# An antibody Fv against the energy transducer TonB

The starting design is an antibody Fv modelled with its loops gathered around a short helix of the energy transducer TonB from Sphingomonadaceae. All structures and outcomes here are computed predictions, and none comes from an experiment.

Target: MMKARHYYLSAIAALGALGIASPGQAADAAFEAKVVKLVTAFYSYPRSAELRQEEGRARVRIVIAGSGKPVSIELVESTGSQILDREAVRIPTKVGTYPAPPGGSAYTIIVPIRWKIS

Starting design: VH: QVQLQQPGADLVRPGVSVKLSCKASGYTFTDEQMNWVKQRPGQGLEWIGMIIPKKDRTRLSQKFKDKATLTVDKSSSTAYMQLSSPTSEDSAVYYCARMTEEDLLLDYWGQGTLVTVSA VL: DIVLTQSPASLTVSLGQRATISCRASKSLVEDDNNYLEWYQQKPGQPPKLLIYRASILASGIPARFSGSGSRTDFTLTINPVEADDVATYYCQQSVQLPLTFGGGTKLEIK

HC and LC mark the antibody's heavy and light chains, each numbered sequentially. Numbered residues without a prefix belong to the target.

The light chain surrounds target Arg47 with LC Glu31, LC Tyr36 and LC Ser95, while HC Glu101 pairs with Arg52. Between these arginines, Leu51 lies against HC Leu104 and LC Leu98. The second heavy-chain loop covers Gln53 and forms salt bridges with Glu50 and Glu55. Each mutant is made from the running best, initially this design.

## Mutant 1

The replacements are HC Arg57 to Gly and HC Leu104 to Glu. The arginine holds Gln53 and pairs with Glu55; the leucine rests against Arg47, Ser48, Leu51 and Arg52. The mutant ranks far worse and has no reliable pose. Losing the arginine side chain may loosen the loop's hold, but the two effects cannot be separated.

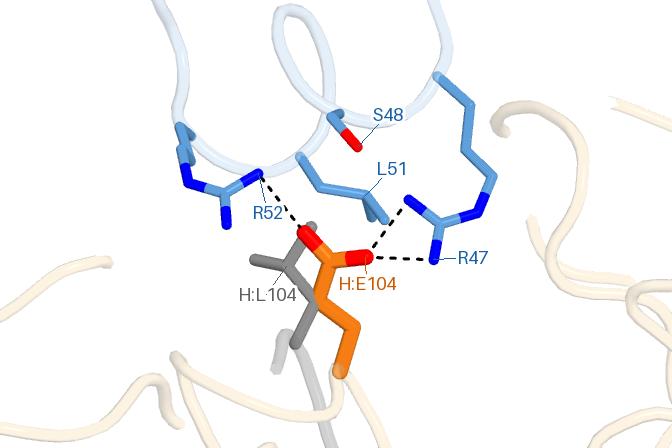
HC Leu104 to Glu, with the old side chain gray, the new one orange, and target Arg47, Ser48, Leu51 and Arg52 blue. Throughout, dashed lines are the polar contacts of just the one model drawn; the text goes by what most predictions agree on, which may be fewer bonds.

## Mutant 2

HC Ile52 to Trp enlarges a side chain lying against target Arg52 and Gln53. Predicted binding is about the same, and isoleucine stays. The ring contacts Arg52, and Gln53 gains hydrogen bonds elsewhere, but bonds to Arg52 and the HC Arg59 salt bridge to Glu50 are lost. Gains and losses appear to cancel.

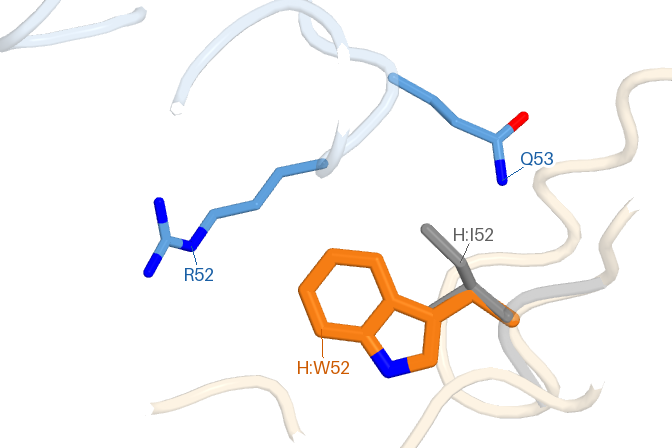
HC Ile52 to Trp beside target Arg52 and Gln53, with the old binder superposed on the new pose.

## Mutant 3

HC Glu102 to Tyr accompanies LC Leu98 to Thr. The old residues hydrogen-bond through their backbones to Arg52 and Glu50, respectively, and the leucine also covers Glu50 and Leu51. Predicted affinity decreases sharply. The complex cannot be placed with confidence; threonine may be too short to cover Leu51, though the bulky tyrosine could also be responsible.

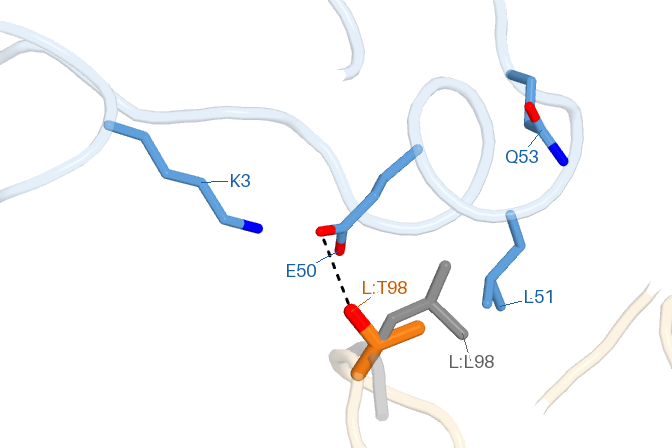
LC Leu98 to Thr, with target Glu50, Leu51 and Gln53.

## Mutant 4

LC Ser95 to Asn is combined with LC Gln97 to Tyr. The serine hydrogen-bonds to Arg47 through both backbone and side chain, while the glutamine only grazes Glu50. The pair is predicted to be very damaging. No dependable pose emerges, so contacts cannot show which replacement is at fault.

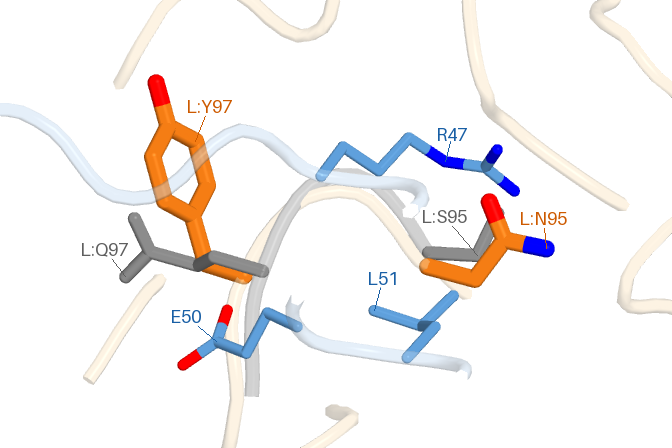
LC Ser95 to Asn and LC Gln97 to Tyr, superposed on the earlier pose, with target Arg47, Glu50 and Leu51.

## Mutant 5

HC Arg57 to Lys alters the partner of Gln53 and Glu55, and HC Asp103 to Thr changes a residue with no lasting target contact. The mutant ranks better and becomes the running best. Lysine keeps the hydrogen bond to the Gln53 backbone and the Glu55 salt bridge, while threonine makes no steady contact. These contacts do not explain the gain, which could come from either replacement.

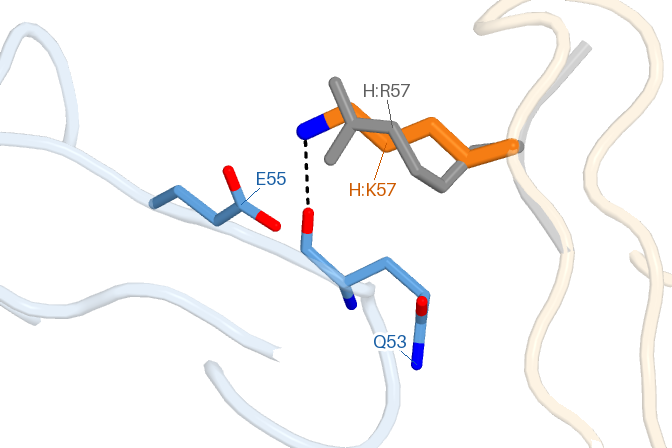
HC Arg57 to Lys beside target Gln53 and Glu55, with the old binder superposed on the new pose.

## Mutant 6

HC Lys57 to Phe puts an aromatic ring in place of the amine that engages Glu55 and the Gln53 backbone. Predicted binding is weaker, so lysine remains. The ring leans on Gln53 and Ile117, and HC Ile52 loses contact with Arg52. Nonpolar packing probably fails to repay the lost salt bridge and hydrogen bond.

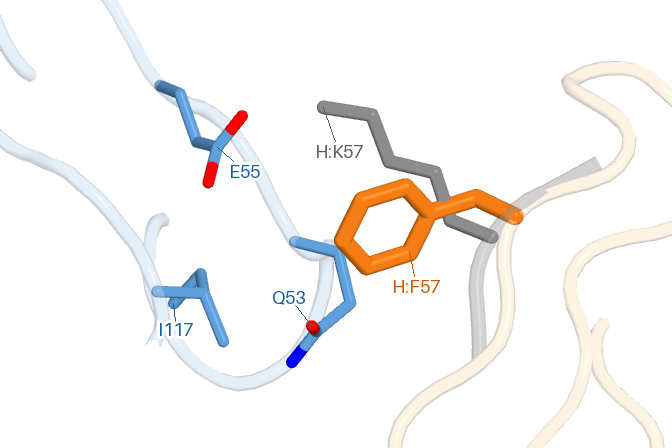
HC Lys57 to Phe, with target Gln53, Glu55 and Ile117.

## Mutant 7

This mutant carries HC Met50 to Asp and LC Asp32 to Asn. The methionine sits against Gln53; the aspartate only brushes Arg90 in the running best. It underperforms heavily in silico and yields no trustworthy pose. A short acid may be costly to shield from water where methionine packed, although removing the charge near Arg90 could contribute.

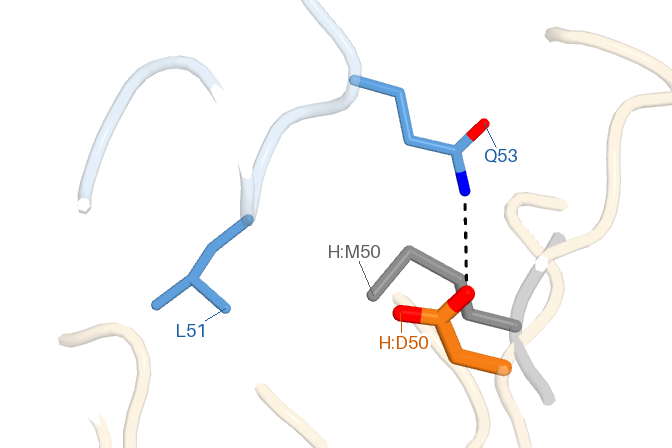
HC Met50 to Asp, with target Leu51 and Gln53.

## Mutant 8

LC Leu98 to Met changes the side chain covering Glu50 and Leu51. The replacement is predicted to be tolerated, without gain, and is not kept. Methionine reproduces both the packing and the backbone hydrogen bond to Glu50, suggesting that nonpolar bulk matters more here than exact shape.

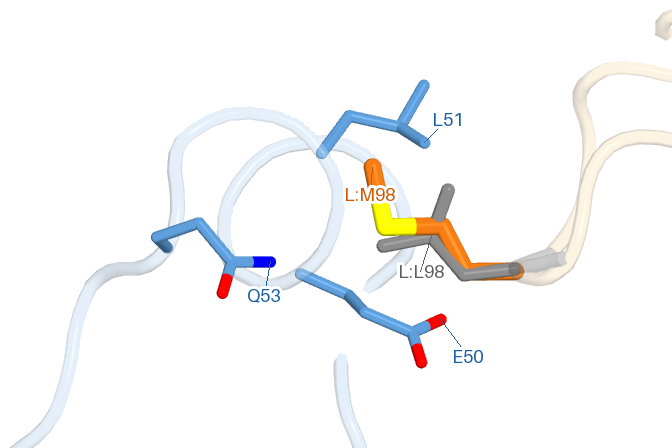
LC Leu98 to Met, with target Glu50, Leu51 and Gln53.

## Mutant 9

HC Gln33 to Ser comes with LC Ser95 to Pro. The glutamine hydrogen-bonds to the Leu51 backbone, and the light-chain serine to Arg47. Predicted binding is much weaker, with the pose left uncertain. Proline lacks a hydroxyl and constrains the backbone, which may disturb the Arg47 site; the shortened heavy-chain residue may also fail to reach Leu51.

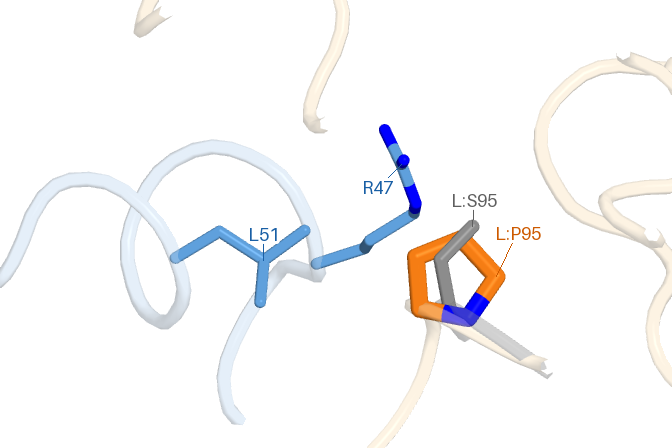
LC Ser95 to Pro, superposed on the earlier pose, with target Arg47 and Leu51.

## Mutant 10

LC Glu31 to Gln and LC Ser95 to Arg both alter partners of Arg47. The glutamate lies along it and bonds to its backbone, while the serine supplies further hydrogen bonds. The mutant ranks far worse. There is no reliable pose to inspect, but removing an acid and adding a positive charge beside a target arginine plausibly creates repulsion.

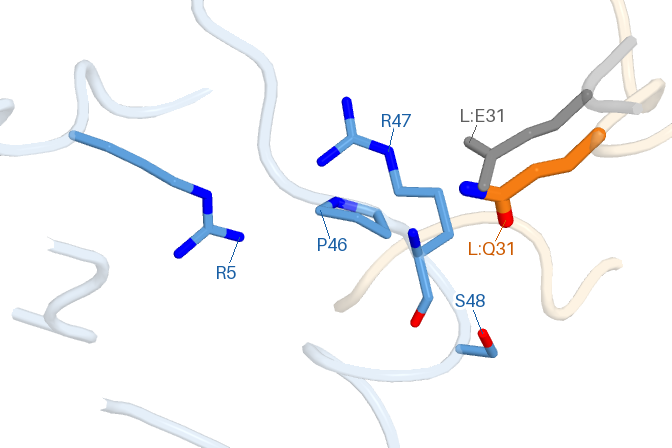
LC Glu31 to Gln, with target Pro46, Arg47 and Ser48.

## Mutant 11

HC Lys57 to Arg restores the original partner of Gln53 and Glu55, while LC Ser95 to Asp replaces the hydroxyl bonded to Arg47. Predicted affinity is essentially unchanged, and neither is carried forward. Arginine keeps the lysine's polar contacts and adds packing. Aspartate retains the backbone hydrogen bond and forms a salt bridge with Arg47. Both may be neutral, or their effects may offset.

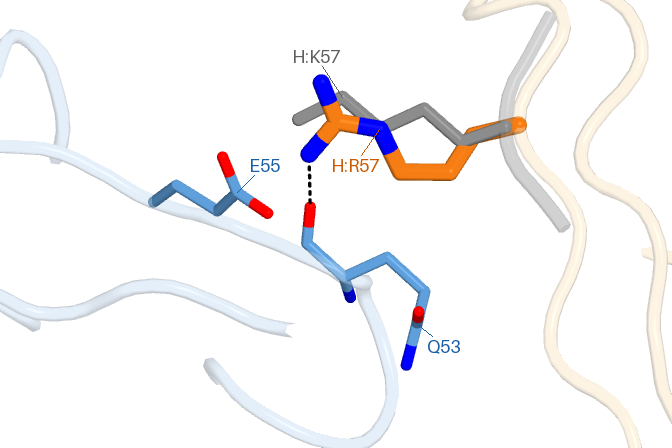
HC Lys57 to Arg, with target Gln53 and Glu55.

## Mutant 12

HC Ile52 to Leu moves the branch point of the side chain resting on target Arg52 and Gln53. The mutant ranks level with the running best, which stands. Leucine hardly reaches either residue, and Arg52 loses its HC Lys55 hydrogen bond and HC Glu101 salt bridge. New hydrogen bonds to Gln53 from HC Gln33 and HC Lys57 may compensate.

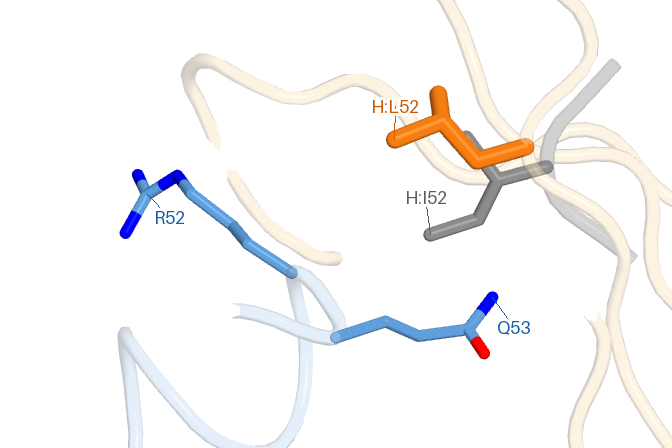
HC Ile52 to Leu, with target Arg52 and Gln53.

## Mutant 13

LC Gln97 to Arg lengthens and charges a residue that only skims Glu50. Predicted affinity increases, and this mutant becomes the running best. The arginine forms a salt bridge with Glu50 and a hydrogen bond to the Tyr45 backbone. Its reach and charge probably turn a marginal position into a useful one.

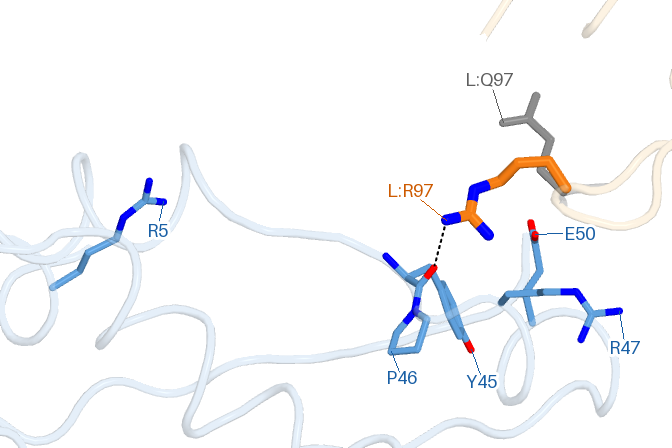
LC Gln97 to Arg, with target Tyr45, Pro46, Arg47 and Glu50.

## Mutant 14

HC Ile52 to Asp is paired with LC Ser95 to Asp. The isoleucine contacts Arg52 and Gln53, and the serine bonds to Arg47. Predicted binding holds steady, and neither replacement is kept. The light-chain aspartate pairs with Arg47, while the heavy-chain one makes little contact. Elsewhere, Gln53 gains hydrogen bonds and HC Arg59 meets Ile117, perhaps balancing a lost salt bridge between LC Asp32 and Arg90.

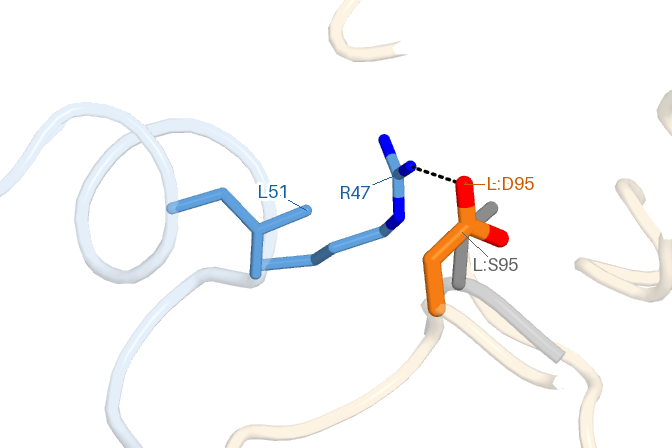
LC Ser95 to Asp, with target Arg47 and Leu51.

## Mutant 15

The replacements are HC Thr58 to Arg and LC Val96 to Pro. The threonine lightly touches Gln53, and the valine Arg47, Glu50 and Leu51. Together they are predicted to be severely damaging. Both new residues remain peripheral, but LC Leu98 loses its backbone hydrogen bond to Glu50. Proline may distort that loop, though an effect of the arginine cannot be excluded.

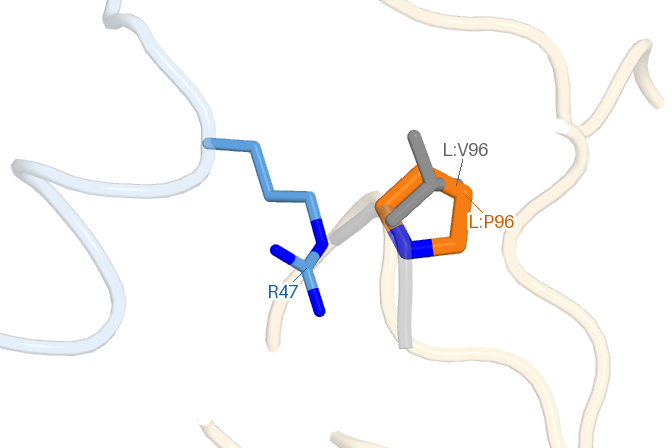
LC Val96 to Pro, with target Arg47.

## Mutant 16

LC Asp32 to Gly joins LC Leu98 to Glu. In the running best, the aspartate pairs with Arg90, and the leucine covers Glu50 and Leu51. Predicted affinity decreases steeply, leaving no credible pose. An acid beside Glu50 probably brings repulsion and poorer cover for Leu51, while glycine cannot pair with Arg90. Either could account for the decline.

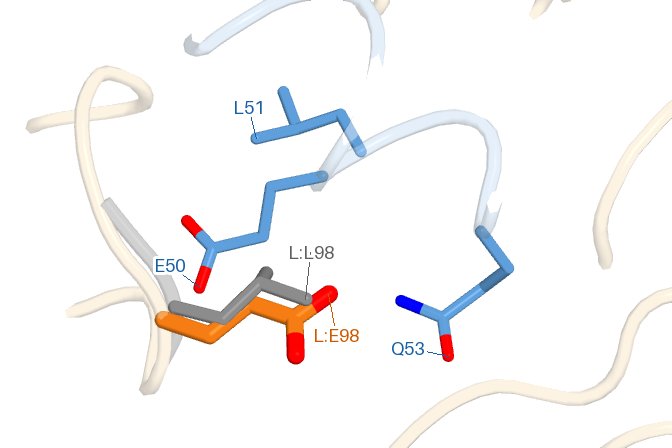
LC Leu98 to Glu, superposed on the earlier pose, with target Glu50, Leu51 and Gln53.

## Mutant 17

HC Leu104 to Glu is combined with LC Ser95 to Asp. The leucine now lies against Ser48, Leu51 and Arg52, and the serine bonds to Arg47. The mutant outperforms the running best in silico and takes its place.

Glutamate forms salt bridges with Arg47 and Arg52, hydrogen-bonds to Ser48 and still touches Leu51; aspartate also pairs with Arg47. HC Lys55 gains a salt bridge to Glu54, while HC Lys57 and LC Arg97 lose theirs and HC Gln33 releases the Leu51 backbone. Matching acids to the target's arginines probably explains the gain, though neither replacement is tested alone. The same glutamate appears in mutant 1, suggesting that the loss there reflects the accompanying glycine or different surroundings.

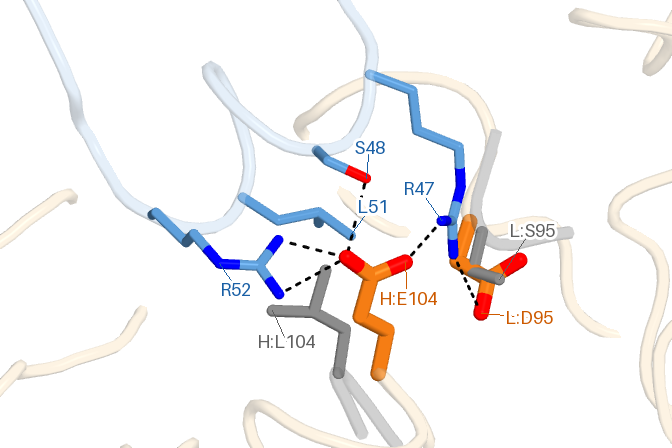
HC Leu104 to Glu and LC Ser95 to Asp, with target Arg47, Ser48, Leu51 and Arg52.

## The resulting design

Mutant 17 is the best overall and ranks far better than the start, with a moderately confident predicted interface. It carries HC Arg57 to Lys, HC Asp103 to Thr, HC Leu104 to Glu, LC Ser95 to Asp and LC Gln97 to Arg.

Final design: VH: QVQLQQPGADLVRPGVSVKLSCKASGYTFTDEQMNWVKQRPGQGLEWIGMIIPKKDKTRLSQKFKDKATLTVDKSSSTAYMQLSSPTSEDSAVYYCARMTEETELLDYWGQGTLVTVSA VL: DIVLTQSPASLTVSLGQRATISCRASKSLVEDDNNYLEWYQQKPGQPPKLLIYRASILASGIPARFSGSGSRTDFTLTINPVEADDVATYYCQQDVRLPLTFGGGTKLEIK

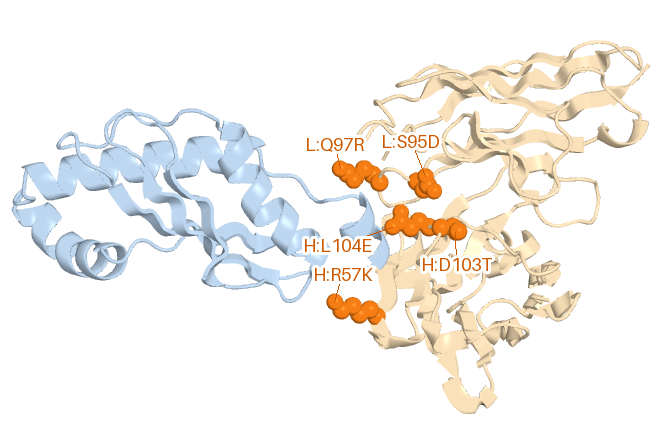
The final complex, with the target pale blue, the binder pale orange and side chains that differ from the start as orange spheres.

## What this target wants

The predictions favor acidic side chains around target Arg47 and Arg52, supplied by HC Glu104 and LC Asp95 together, alongside LC Glu31. They favor nonpolar cover for Leu51, with leucine or methionine at LC 98 and methionine retained at HC 50. On the flanks, long basic side chains at HC 57 and LC 97 suit the backbones of Gln53 and Tyr45, and those hydrogen bonds persist even when the salt bridges do not. HC 52 accepts varied side chains without evident gain.

The predictions disfavor phenylalanine at HC 57. Other warnings come from paired replacements and are less certain: avoid positive charge beside Arg47, short polar or acidic residues at LC 98 and HC 50, glycine at HC 57 or LC 32, and proline at LC 95 or LC 96, in the loop whose backbone holds the target helix.